Nanobody substitutions against a bacterial DUF433 protein

The target is a bacterial DUF433 domain-containing protein, or possibly one domain of it.

Target sequence: MARYLRAPKTSAQRLELGQYIVADPKICHGKPTFKGTRIMVWQILEELERGMLVDAIVQAWGGKVSRAAVAESMQLARLSLLDENGRLRHPEPTLAAA

Starting nanobody: QVQLVESGGGVVQAGGSLRLSCAASGSISSALYLAWYRQAPGNVRRLVAAIITLTRTINYEDSVRGRFTISRDNAENTVSLQMNSLKPEDTAIYYCNVTLFILALGSVRQSWGQGTQVTVSS

The site combines a largely hydrophobic helical surface, including target L45, L76 and L79, with loops carrying L15, L17, P32 and R89. Numbering is sequential along each chain and follows no antibody scheme. All structures and binding outcomes here are computed predictions, and none comes from an experiment. Each mutant is made from and compared with the incumbent, the best design so far.

1. The binder is changed by F101E, replacing a CDR3 ring that rests against target P32, L45 and L76. What follows for predicted binding is severe impairment, and the starting design stays. The mutant cannot be placed with confidence, probably because a carboxylate is costly to bury among these nonpolar residues.

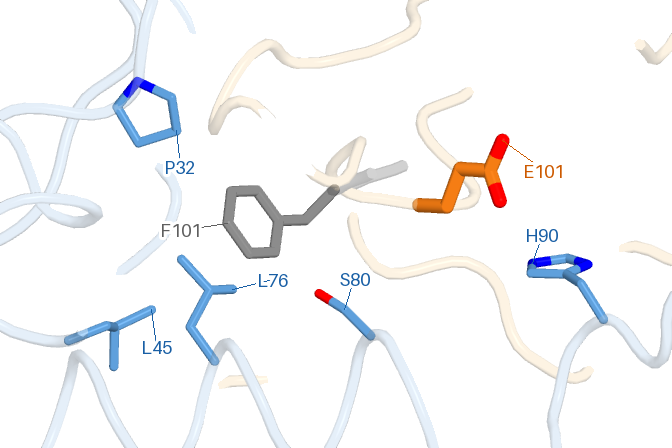
F101E beside target P32, L45 and L76, with the old side chain gray, the new one orange and target residues blue. Dashes in these pictures mark polar contacts in a single prediction; the text goes by what most predictions agree on, which may be fewer bonds.

2. Binder S30, in CDR1, lies against target R89. If S30G is made, binding is predicted to be better, and this mutant becomes the incumbent. The glycine only grazes target L79 and R89, while framework R45 gains a backbone hydrogen bond to target Q13 and framework Y95 meets target P8. Glycine's small size or backbone freedom may let the nanobody settle more comfortably.

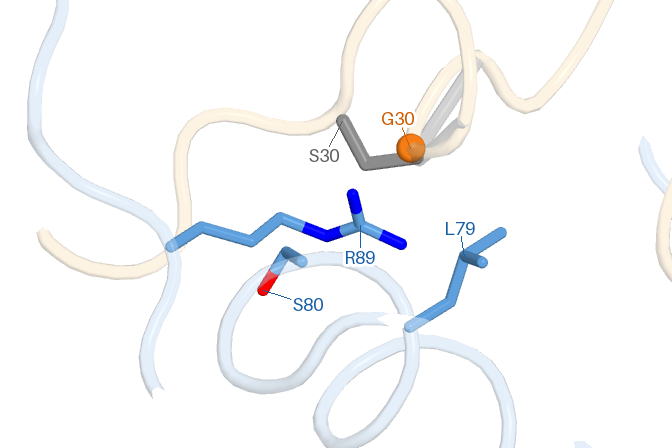
S30G with target L79, S80 and R89.

3. G30S is paired with S107A in CDR3. The glycine lightly touches target L79 and R89, as binder S107 does target K31 and P32. Under these substitutions, the modelled interface becomes weaker, and neither is kept. The restored serine presses on L79 and R89, the alanine remains peripheral, and binder R45 loses its bond to target Q13. Undoing S30G could suffice to explain the decline.

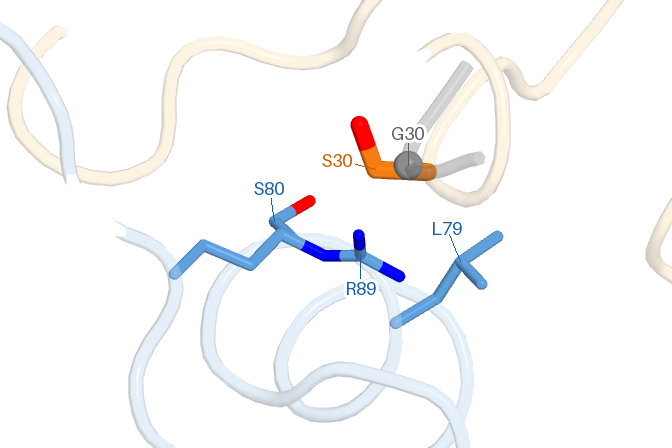
G30S with target L79, S80 and R89.

4. S107F puts a large ring where serine skims target K31 and P32. With it, the binder is predicted to grip far worse, and the incumbent stands. No reliable pose emerges, so crowding or a distorted CDR3 loop is only a possible explanation.

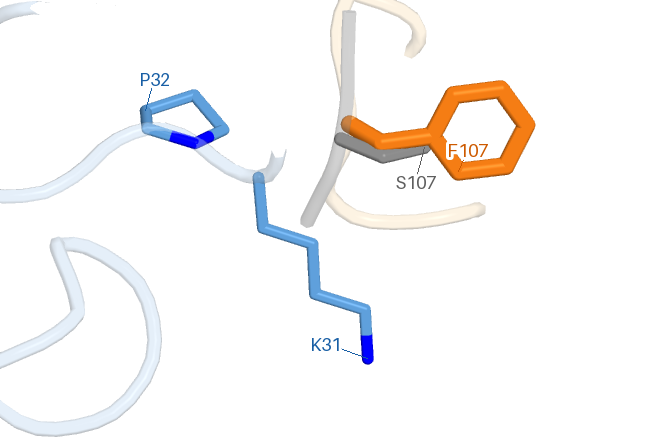
S107F next to target K31 and P32.

5. T53S removes a methyl group from a CDR2 residue that leans on target L79. With it introduced, predicted affinity holds about steady, and the incumbent keeps threonine. Serine scarcely reaches L79, but binder L54 picks up target L17, which may offset the loss.

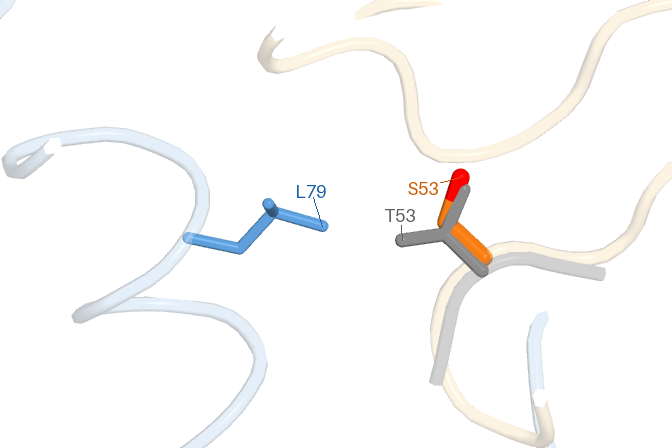
T53S beside target L79.

6. The binder is changed by G30S and T55S. The glycine brushes target L79 and R89, and the CDR2 threonine sits against target G18 and Q19. What follows is a large predicted impairment, so both are dropped. Binder S30 meets R89, S55 retains only G18, and the pose shifts, losing framework contacts with target P8 and Q13. The missing methyl may add to the cost of restoring S30, though T55S is not tested alone.

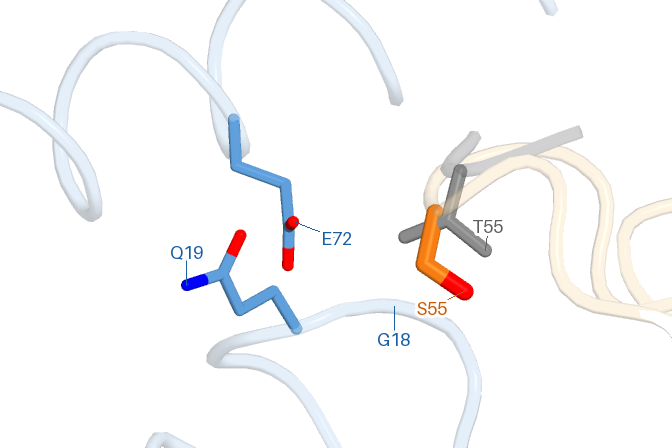
T55S with target G18, Q19 and E72.

7. S29G removes a CDR1 hydroxyl at a position that hydrogen-bonds to target R89, and L54R replaces a CDR2 leucine nestled among target G18, E72, Q75 and L76. If both are made, binding is expected to be far poorer, and the incumbent stays. There is no trustworthy pose to inspect. A lost hydrogen bond, a long charged side chain in a snug site, or both could be responsible.

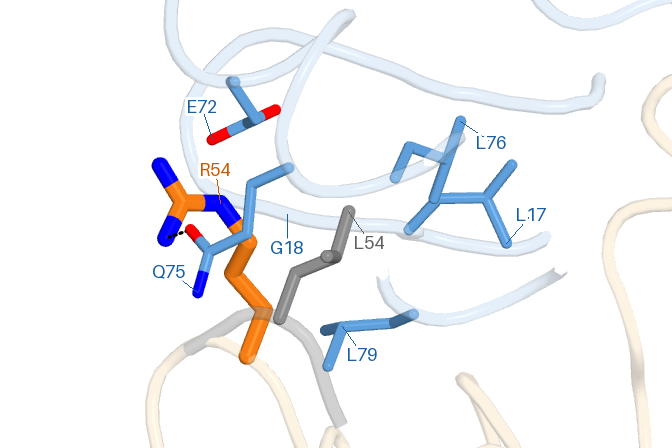
L54R among target G18, E72, Q75 and L76.

8. A31D and G106Y enlarge two residues with only glancing contacts, the CDR1 alanine with target L79 and the CDR3 glycine with target K31, P32 and W42. Under this pair, the computed interface becomes much weaker, and neither is retained. The aspartate forms a salt bridge with target R89, and the tyrosine lies on target W42 and L45. However, the pose shifts, separating binder T53 from target L79 and binder Y95 from target P8. The new contacts may come at the expense of overall fit.

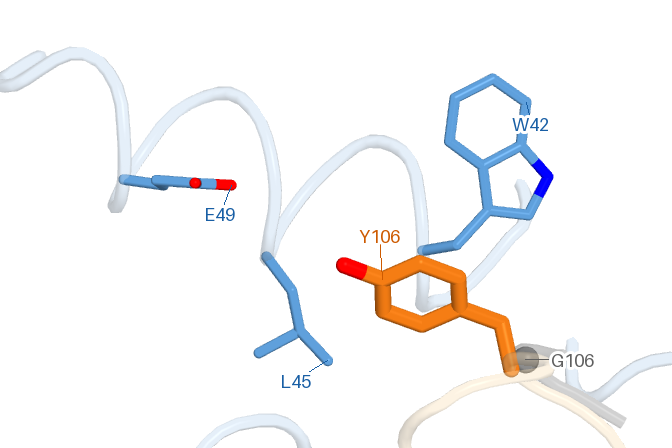
G106Y with target W42, L45 and E49.

9. L100K and V108I both alter CDR3, where the leucine has no consistent target contact and the valine touches target A23 and P32. With them, the binder is predicted to grip better, and both enter the incumbent. The lysine forms a salt bridge with target E92, the isoleucine keeps the valine's partners, and binder R109 gains a hydrogen bond to the backbone of target P93. Charge pairing and fuller packing are both plausible contributors, and their shares cannot be separated.

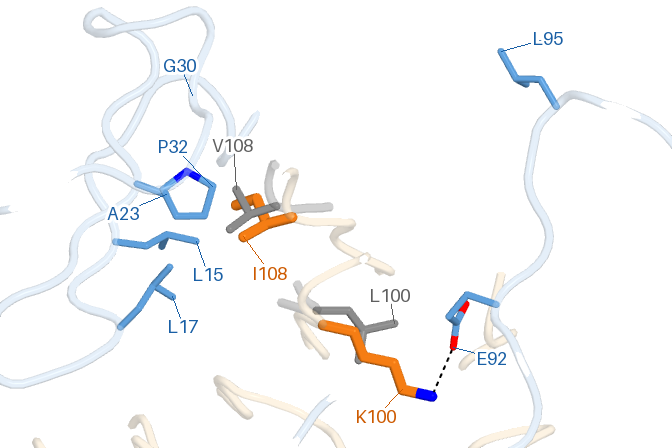
L100K and V108I with target A23, P32 and E92.

10. S29Y replaces the serine that hydrogen-bonds to target R89 through both backbone and side chain, and S107D replaces the one skirting target K31 and P32. With these introduced, predicted affinity falls, and the mutant is set aside. The tyrosine lies against target D83 and E84 instead. The aspartate forms a salt bridge with K31, but binder L105 loses its backbone bond to that lysine, and packing on target E92 diminishes. The new charge pair apparently cannot repay these losses.

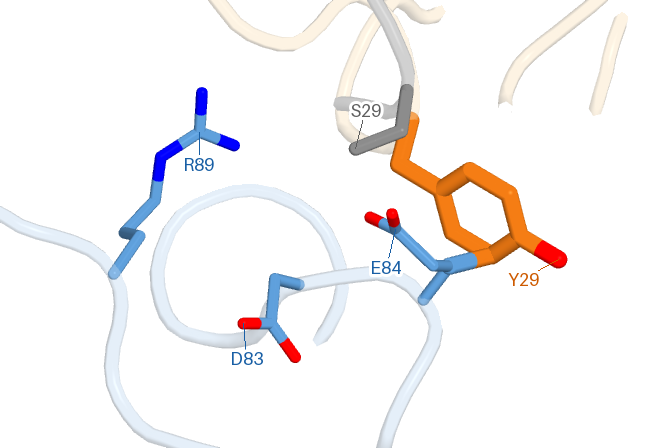
S29Y with target D83, E84 and R89.

11. The binder is changed by S29H, at the serine bonded to target R89, and I108M, at the isoleucine resting on target A23 and P32. What follows for modelled binding is heavy impairment, and the incumbent holds. Histidine hydrogen-bonds to target E84 and R89 but lacks the backbone bond, while methionine trades A23 for target L17. Binder K100, R109 and Q110 each lose a contact, suggesting a disturbed CDR3, although either substitution could be responsible.

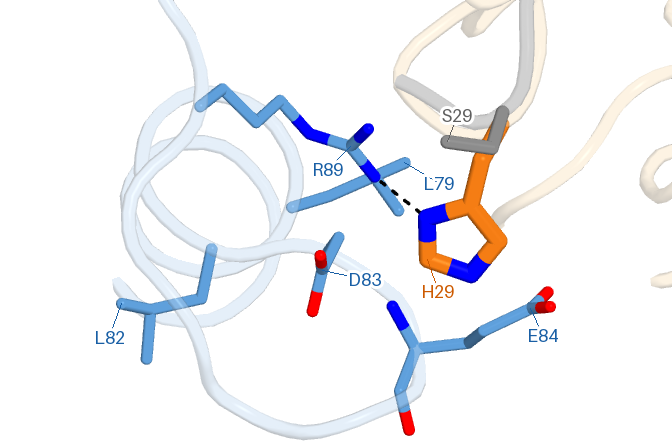
S29H with target D83, E84 and R89.

12. S29N and G30S alter neighbors, the serine doubly bonded to target R89 and the glycine just reaching target L79 and R89. If both are made, binding is predicted to be poorer, so neither is carried forward. Asparagine keeps a hydrogen bond to R89 but not the backbone one, the new serine contacts R89, and binder R109 loses its salt bridge with target E92. The result fits the earlier preference for G30, leaving the asparagine's own effect uncertain.

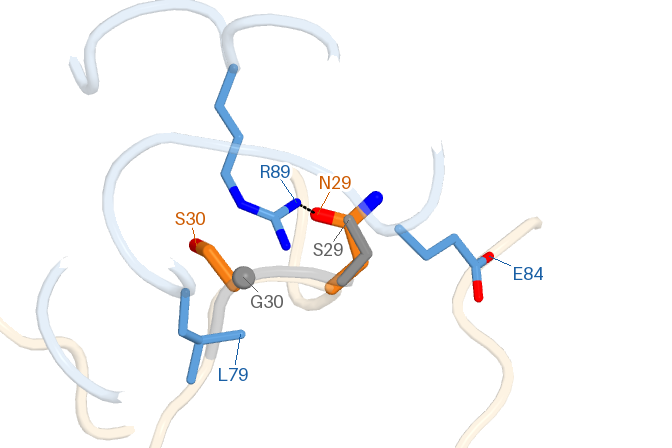
S29N and G30S with target L79, E84 and R89.

13. L54F enlarges the leucine lodged among target G18, E72, Q75 and L76. R109S removes an arginine that pairs with target E92 and bonds to the backbone of P93. Under the two, the predicted interface becomes far weaker, and both are discarded. No dependable pose is found. The ring may be too bulky, or CDR3 may lose a polar anchor, or both.

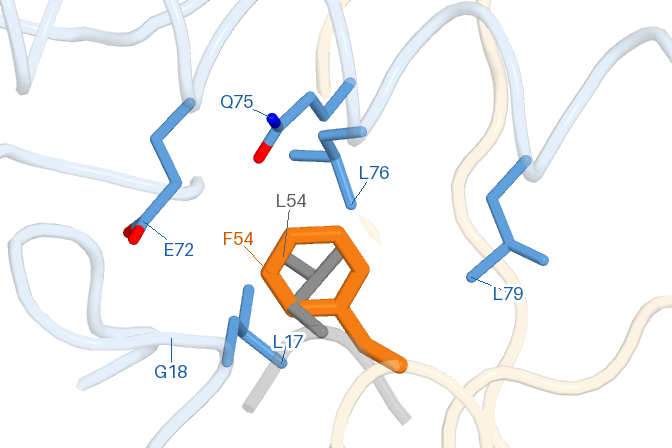
L54F among target G18, E72, Q75 and L76.

14. L32V shortens a CDR1 side chain that contacts target L17 and L76. With it, the binder is expected to grip better, and the mutant becomes the incumbent. Valine keeps both partners and adds target L79. Binder F101 exchanges packing against target S80 for a backbone hydrogen bond, while binder L54 leaves target G18. The compact branched side chain may let the loops sit better against the helix.

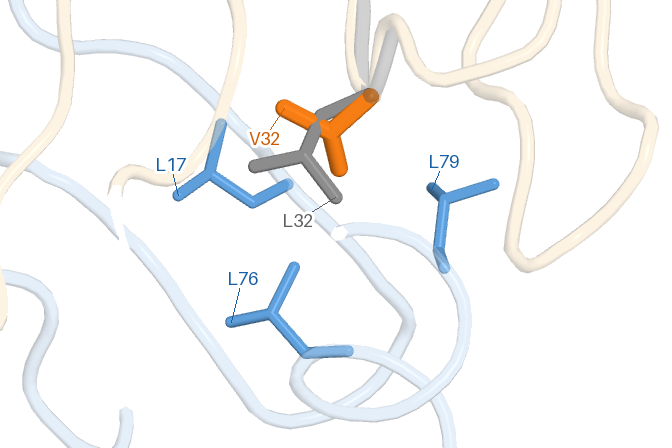
L32V with target L17, L76 and L79.

15. T53S is made on the new incumbent, where threonine still rests on target L79. With it introduced, computed affinity is essentially unchanged, and threonine stays. Contact with L79 again fades, and binder L54 this time regains target G18. Small adjustments within CDR2 seem to absorb the loss of the methyl.

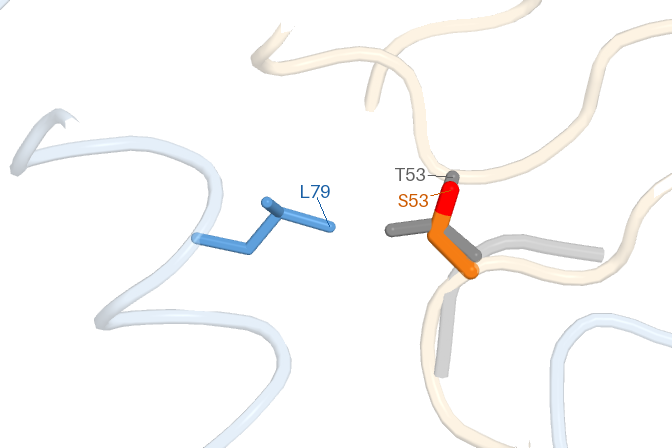
T53S next to target L79.

16. The binder is changed by S29Y alone, at the serine holding two hydrogen bonds to target R89. What follows for predicted binding is impairment, and serine is retained. Tyrosine lies against target D83, E84 and G86 without either bond. Binder F101 gains packing on target L45 and A77, but the bonds to target S80 and P93 disappear, as does the contact of binder V32 with target L17. Added surface seems a poor replacement for well-placed hydrogen bonds.

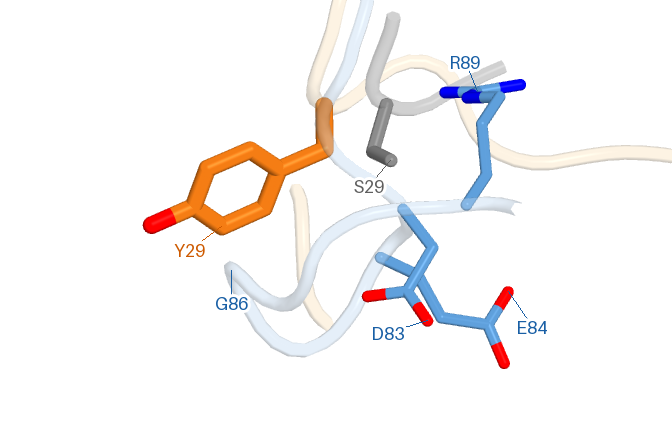
S29Y with target D83, E84, G86 and R89.

The best design overall is mutant 14, carrying S30G, L32V, L100K and V108I. It is predicted to bind far better than the starting nanobody, and its interface is modelled with confidence.

Final sequence: QVQLVESGGGVVQAGGSLRLSCAASGSISGAVYLAWYRQAPGNVRRLVAAIITLTRTINYEDSVRGRFTISRDNAENTVSLQMNSLKPEDTAIYYCNVTKFILALGSIRQSWGQGTQVTVSS

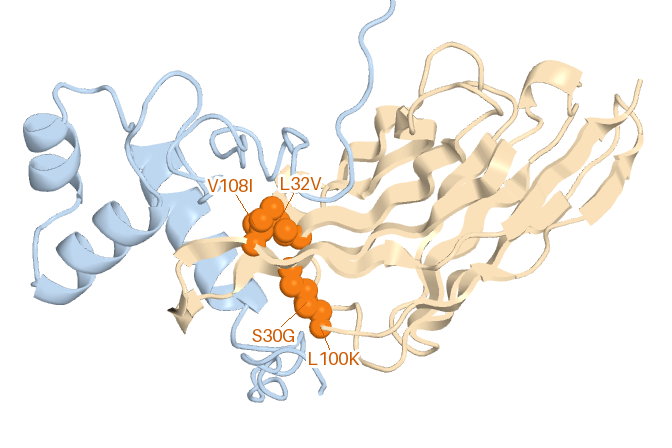
The whole final complex, with the target pale blue, the binder pale orange and side chains that differ from the start as orange spheres.

The predictions favor a closely fitted hydrophobic center. Binder F101 supplies a ring for target P32 and L76, and a compact valine at binder position 32 suits target L17, L76 and L79. Binder L54 lies along target E72, Q75 and L76, and binder I108 covers target A23 and P32, though both positions are varied only alongside others. Binder position 53 accepts threonine or serine.

Around this center, the predictions favor specific polar contacts: binder S29 bonded to target R89 with glycine beside it, positive K100 and R109 near target E92 and P93, and CDR3 backbone bonds to target K31 and S80. They disfavor glutamate at binder position 101, phenylalanine at 107, tyrosine at 29 and serine at 30. Paired substitutions also caution against larger residues at 54 and 106. An extra salt bridge is not favored when it comes with a shifted pose or the loss of existing hydrogen bonds.